# Substitutions in a minibinder against a Caulobacteraceae cupin

The target was a cupin domain-containing protein from Caulobacteraceae.

Target sequence: MTMIALKAGVAVPELTAWGSPETMGGATLEGDVQISGRTLLGTGRSRQSAGWYAATKGRFRLVYPFQEYATLIEGSLSLTDEATGETVWFEPGDSWIIPKGTPMIWEIHDERAVKHFMVSFDDL

Starting binder sequence: LKFKNLDKKLAELAVKEALEKFEGEEDAEILDAYSLKVGDSTIVRLAVKFPDGEVAGVGVNVDPNTGKITGMAMMFVADTEEEAIKIVKAR

Predicted structure:
Amino acid sequence: MTMIALKAGVAVPELTAWGSPETMGGATLEGDVQISGRTLLGTGRSRQSAGWYAATKGRFRLVYPFQEYATLIEGSLSLTDEATGETVWFEPGDSWIIPKGTPMIWEIHDERAVKHFMVSFDDL
Amino acid sequence: LKFKNLDKKLAELAVKEALEKFEGEEDAEILDAYSLKVGDSTIVRLAVKFPDGEVAGVGVNVDPNTGKITGMAMMFVADTEEEAIKIVKAR
Repeated sequence: MTMIALKAGVAVPELTAWGSPETMGGATLEGDVQISGRTLLGTGRSRQSAGWYAATKGRFRLVYPFQEYATLIEGSLSLTDEATGETVWFEPGDSWIIPKGTPMIWEIHDERAVKHFMVSFDDL
Repeated sequence: LKFKNLDKKLAELAVKEALEKFEGEEDAEILDAYSLKVGDSTIVRLAVKFPDGEVAGVGVNVDPNTGKITGMAMMFVADTEEEAIKIVKAR
């Protein structure tokens, strides 16, 4: 396995449908959120994986089942940590770190938001 | 296994197809299943034991009119089969 470069400005690759927020254990709050992605490191069932993720316009809740580091690539996204009530807005190039167990609200303000991610189901 | 007749049958067919696409995990064991409707979609939540002994929850999005799988993702990892079944059925 060799380095996989995730360069700024490259087109979003073809993504595979992953379902809706409910498919991933969350709950849709507003809109018709459709999730898609492409795993680049690991597999779809790996305890650690990295790749592409996209979600269409809307709002959903997810209690994070994994640790996440991610960078927004496309779109306008706001994230609310329900434990603190804080909302942060993200633009392409911005990153976040979300600990496993954090109750999050995602709001996608454009037609979609696209991120690069790395996740781990393991406790730290 | 604790499946309802209709839901279990649809869930088993959809899951078998999804697990094949899950990189050849056809030997995975389905411990239990729960389905729910969201809009026009049916979500099937599965408690699964993989061949390496890992226990997890997998969500599968199914078009109820065609029976086609329209999405699939891992939901959680669990320490025991009982825990996975409990989470899947808790909604």

All structures and outcomes reported here were computed, and none comes from a binding measurement.

## Trial 1

The starting design served as the reference. I43Y and M75L replaced binder strand residues that rested against E22 and M24, respectively, in a target helix. Computed binding went down sharply, and the variant could not be placed reliably on the target. Tyrosine's bulk or leucine's branching may have spoiled the fit against this helix.

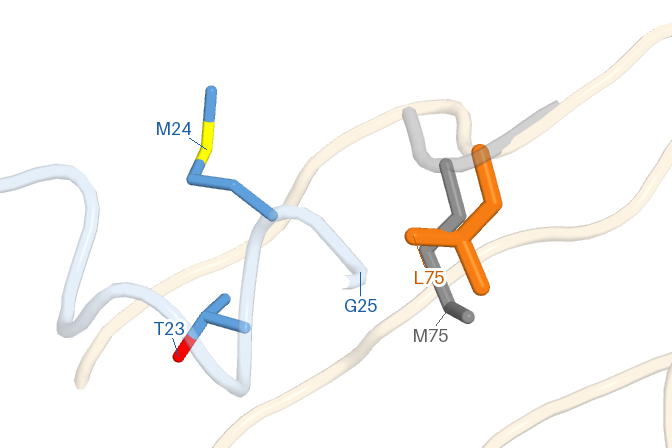
M75L near target T23, M24 and G25, with the old side chain in gray, the new one in orange and target residues in blue. These views use one predicted model apiece and draw its polar contacts as dashes; some don't hold up in repeat predictions, and the text doesn't count them.

## Trial 2

I43L and R45G altered the binder's second strand, where I43 contacted target E22 and R45 grazed target E22, G25 and G26. The pair was predicted to diminish binding greatly. No dependable binding geometry emerged. Both substitutions lower strand propensity, glycine especially, so a less stable sheet was one possible cause.

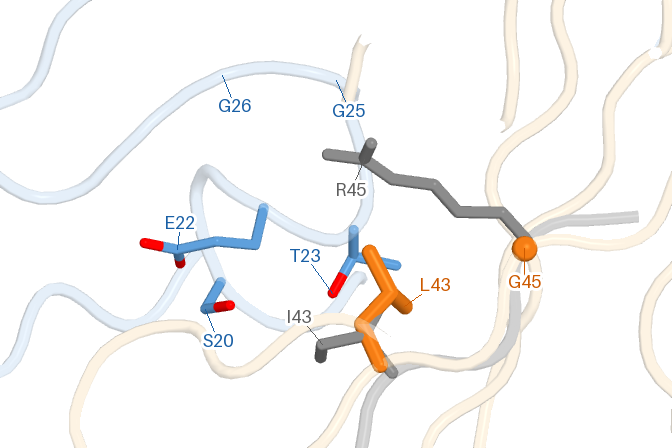
I43L and R45G laid onto the reference pose, near target S20, E22, T23, G25 and G26.

## Trial 3

F22L and F50L removed two aromatic rings from the binder: F22, in the first helix, lay against target G44 and R45, and F50, in the second strand, also met target R45. The variant underperformed in silico. L50 still reached the arginine, but L22 made no consistent contact. Aromatic faces can stack with arginine's flat, charged group, an interaction leucine probably could not replace.

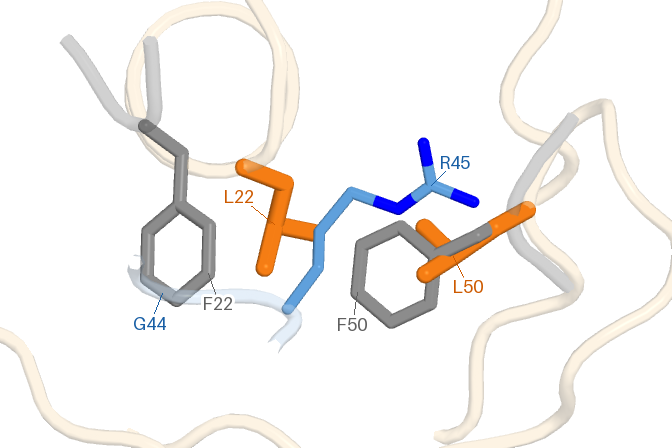
F22L and F50L beside target G44 and R45.

## Trial 4

F50L, at the binder's contact with target R45, was combined with A73L, whose alanine in the fourth strand touched target M24. This design was predicted to bind more weakly. L73 reached target W18 as well as M24, but L50 disengaged and binder E54 lost its salt bridge to target R45. Losses around the arginine may have outweighed the added hydrophobic contact.

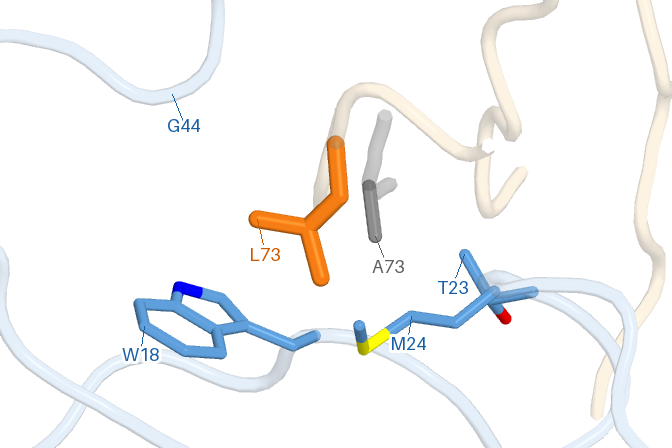
A73L with target W18, T23, M24 and G44.

## Trial 5

G71L and M72D changed the binder's fourth strand. G71 skimmed target A17, W18, G19 and T23, while M72 shared a backbone hydrogen bond with target W18. Computed binding went down. L71 pressed against target A17 through G19, but D72 lost the hydrogen bond and only brushed target T16 and A17. The binder also moved, separating its F22 and M74 from target R45. Added bulk and aspartate's poor strand propensity may have disturbed the backbone pairing.

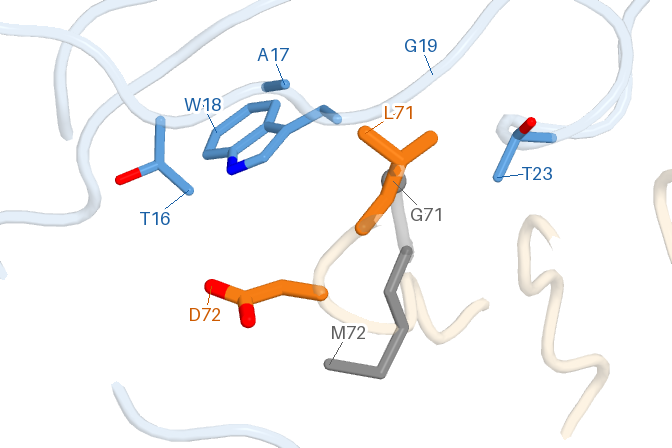
G71L and M72D alongside target T16, A17, W18, G19 and T23.

## Trial 6

E25N replaced a binder loop glutamate that formed a salt bridge with target R45, and M75I replaced the methionine against target M24. Together they were predicted to diminish binding. I75 retained its contact, whereas the shorter, neutral N25 hardly reached the arginine. The missing charge pair was a plausible cause, although M75I could also have contributed.

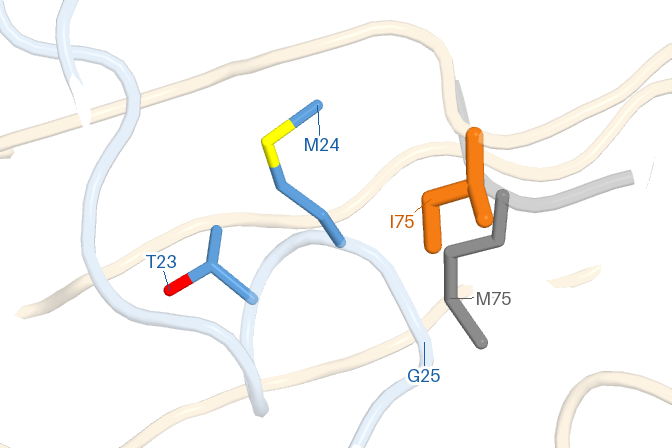
M75I near target T23, M24 and G25.

## Trial 7

M75I, at the binder's contact with target M24, was paired with F76Y, whose phenylalanine lay at the fringe of target F121. The variant underperformed the reference in silico. I75 stayed on M24 and Y76 engaged F121 more fully. However, binder M74 lost target F121, and binder F22 lost target R45. New contacts appear to have come at the expense of existing ones.

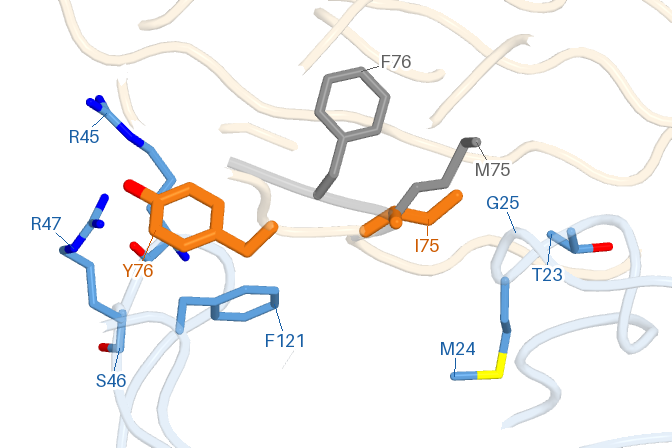
M75I and F76Y with target T23, M24, G25, R45, S46, R47 and F121.

## Trial 8

M72Y and V77Q altered the binder's fourth strand, where M72 paired with the backbone of target W18 and V77 nestled against target R47 and F121. The variant was predicted to bind far more weakly. Its placement was too uncertain to assign contacts. Polar glutamine may have suited F121 poorly, or tyrosine may have disturbed the strand pairing.

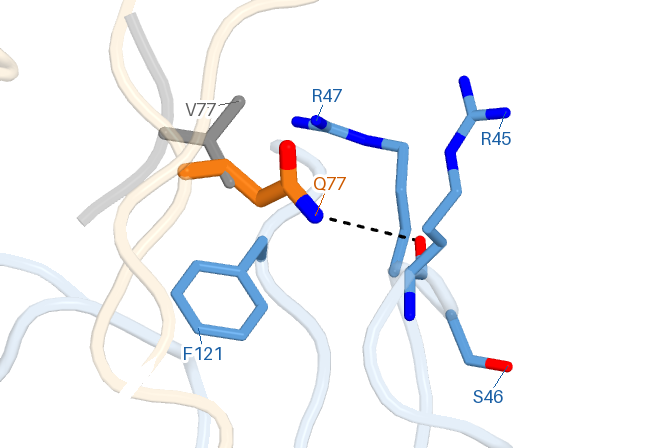
V77Q near target R45, S46, R47 and F121.

## Trial 9

F22P replaced the binder ring against target G44 and R45, and N61D changed a third-strand residue touching target G19 and T23. Computed binding went down. P22 scarcely met target R45, D61 kept only G19, and binder E25 lost its salt bridge. Proline removed the aromatic face and may have distorted the helix preceding that glutamate.

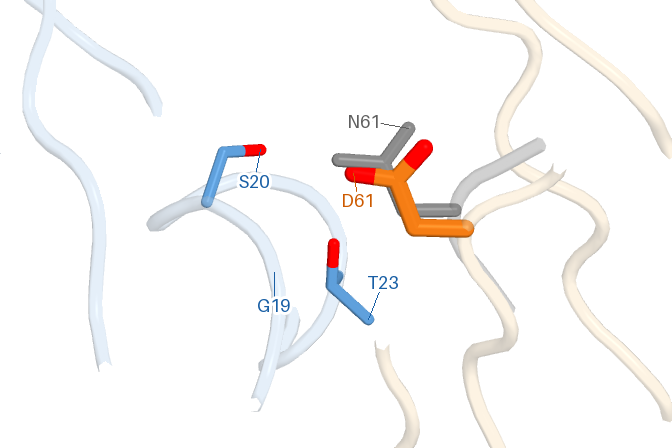
N61D beside target G19, S20 and T23.

## Trial 10

F50Y and M75R modified the binder's contacts with target R45 and M24, respectively. These substitutions were predicted to diminish binding substantially. Y50 remained against the arginine, but the binder was repositioned. R75 left M24, hydrogen-bonded to the backbone of target G44 and lay close to target R45. Exchanging a hydrophobic contact for adjacent positive charges likely contributed to the decline.

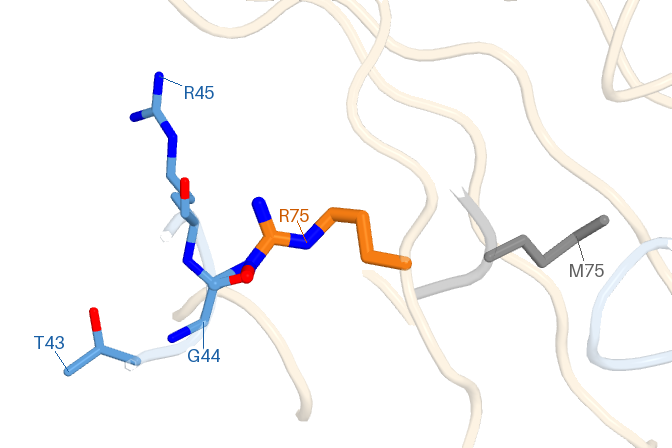
M75R near target T43, G44 and R45, with the old binder laid onto the new pose.

## Trial 11

E23D shortened a binder loop residue touching target T43, while G71P replaced the glycine skirting target A17 through G19 and T23. The design underperformed in silico. D23 gained hydrogen bonds to target T43 and the G44 backbone, whereas P71 only grazed target A17. Proline's rigid ring may have fitted poorly beside the target strand, offsetting those gains.

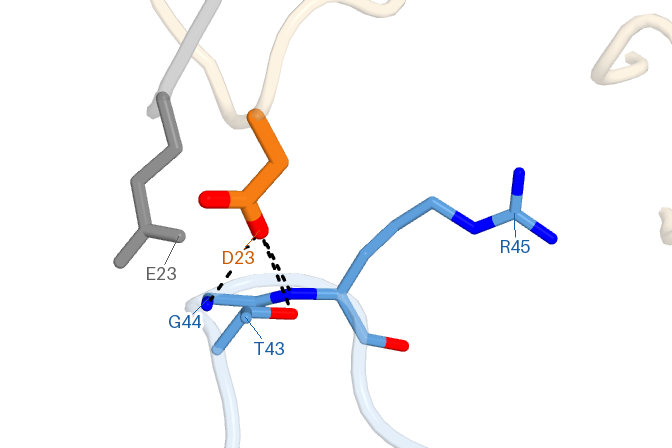
E23D with target T43, G44 and R45.

## Trial 12

V38T changed a first-strand binder residue against target E22, and F50E replaced a ring against target R45. Weaker binding was predicted. T38 preserved its contact and E50 formed a salt bridge with target R45, but binder D52 and E54 both lost theirs to that residue. The added acid seemingly competed with existing partners while sacrificing an aromatic contact.

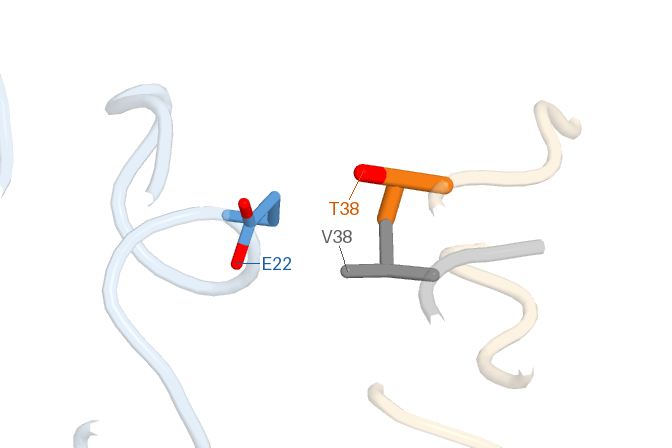
V38T beside target E22.

## Trial 13

E25D shortened the binder's salt-bridge partner for target R45, and M75I again altered the contact with target M24. Computed binding went down. I75 still met M24, but D25 lost the bridge despite retaining its charge. As with asparagine in trial 6, the side chain was probably too short, though both variants also carried M75I.

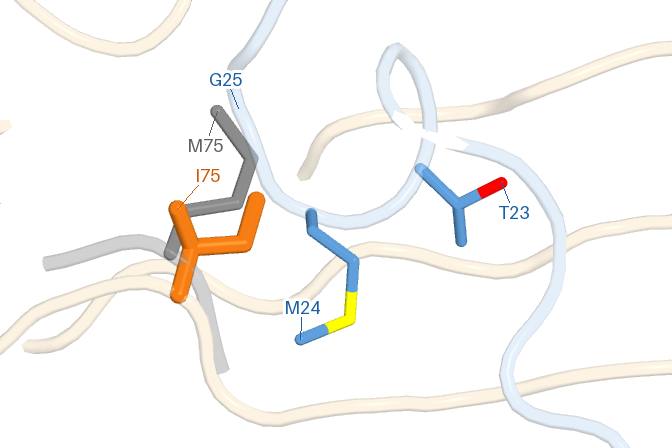
M75I alongside target T23, M24 and G25.

## Trial 14

A56I and N61K altered the binder's third strand. A56 had no persistent target contact, and N61 touched target G19 and T23. The variant outperformed the reference in silico and replaced it, carrying both substitutions forward. K61 kept G19 and gained a hydrogen bond to target Q34, while I56 lightly touched target R45. Lysine's reach and isoleucine's strand preference could each have helped, despite reduced contact from binder E23 and E25.

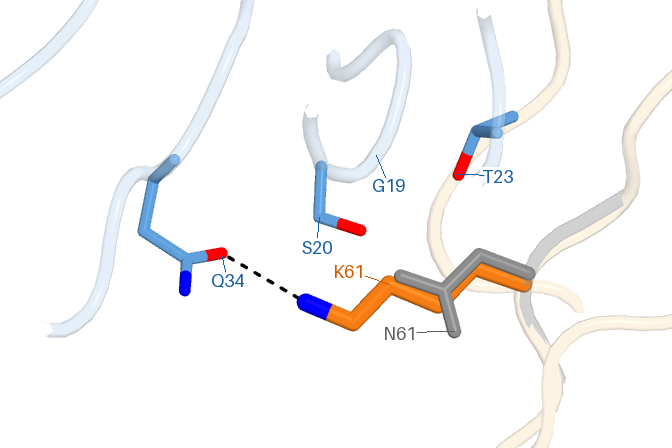
N61K with target G19, S20, T23 and Q34.

## Trial 15

G71A and M75I were introduced into the new reference, in which binder G71 skimmed target A17 through G19 and T23, and M75 lay against target M24 and G25. The pair was predicted to diminish binding. A71 contacted target W18 and I75 kept both partners, but binder K61 lost target G19. Together with the leucine and proline variants, this suggested little tolerance for a side chain at position 71, although M75I remained an alternative explanation.

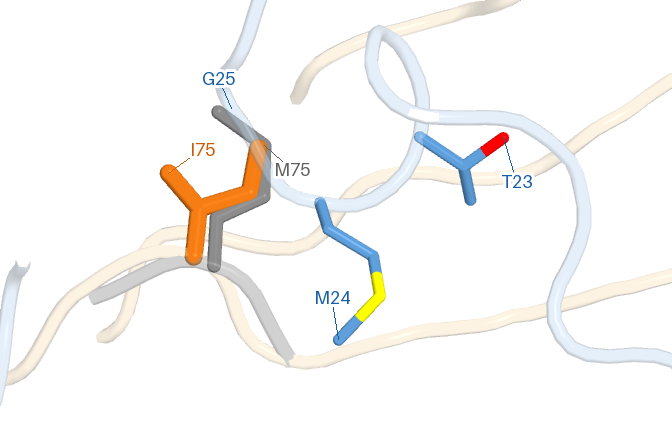
M75I next to target T23, M24 and G25.

## Trial 16

M74I replaced a fourth-strand binder residue touching target R45 and F121, and I87Y changed a second-helix residue with no regular target contact. Computed binding went up, and both substitutions were retained. I74 kept only F121, Y87 brushed target K100, and binder D79 gained a salt bridge to target R47. Isoleucine may have steadied the strand and favored that bridge, but neither substitution was tested alone.

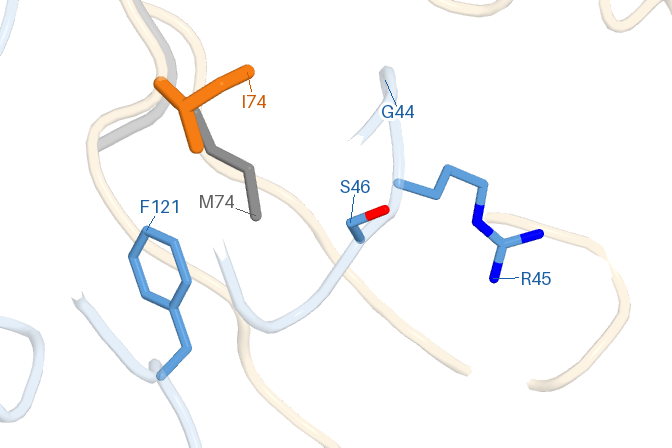
M74I near target G44, R45, S46 and F121.

## Final design

The best design, from trial 16, carried A56I, N61K, M74I and I87Y. It was predicted to bind far more tightly than the starting design, and its interface was modelled with confidence.

Final binder sequence: LKFKNLDKKLAELAVKEALEKFEGEEDAEILDAYSLKVGDSTIVRLAVKFPDGEVIGVGVKVDPNTGKITGMAIMFVADTEEEAIKYVKAR

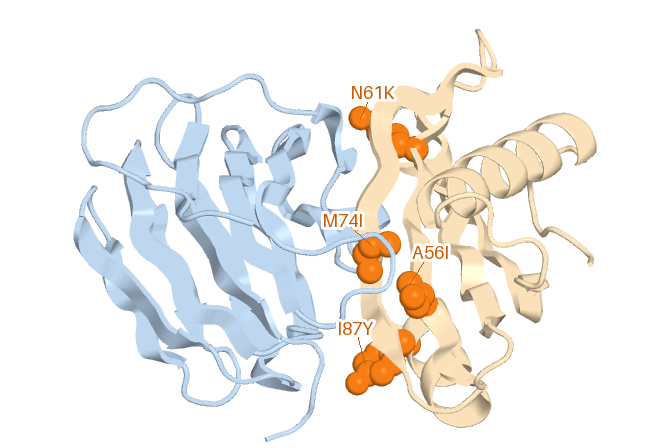
The final complex, with the target in pale blue, the binder in pale orange and side chains that differ from the start as orange spheres.

## What the predictions favored

At the target's R45 and R47 loop, the predictions favored a mix of aromatic and acidic side chains. Binder F22, F50 and I56 lay against target R45, while E25, D52 and E54 formed salt bridges with it. Binder E54 and D79 paired with target R47, and I74 and V77 provided hydrophobic cover for target F121.

At the target helix, the favored design placed binder L36, V38 and I43 against E22, and A73 and M75 against M24. Binder R45 hydrogen-bonded to the backbone of target E22 and G26. Nearby, the long polar K61 reached target Q34, and glycine remained at binder position 71.

The predictions disfavored variants that removed either aromatic ring, shortened binder E25, enlarged G71, replaced I43, M72 or M75, or made V77 polar. Placing a positive charge or a competing acid beside target R45 also fared poorly. Because every trial combined two substitutions, these preferences remain inferences about individual positions.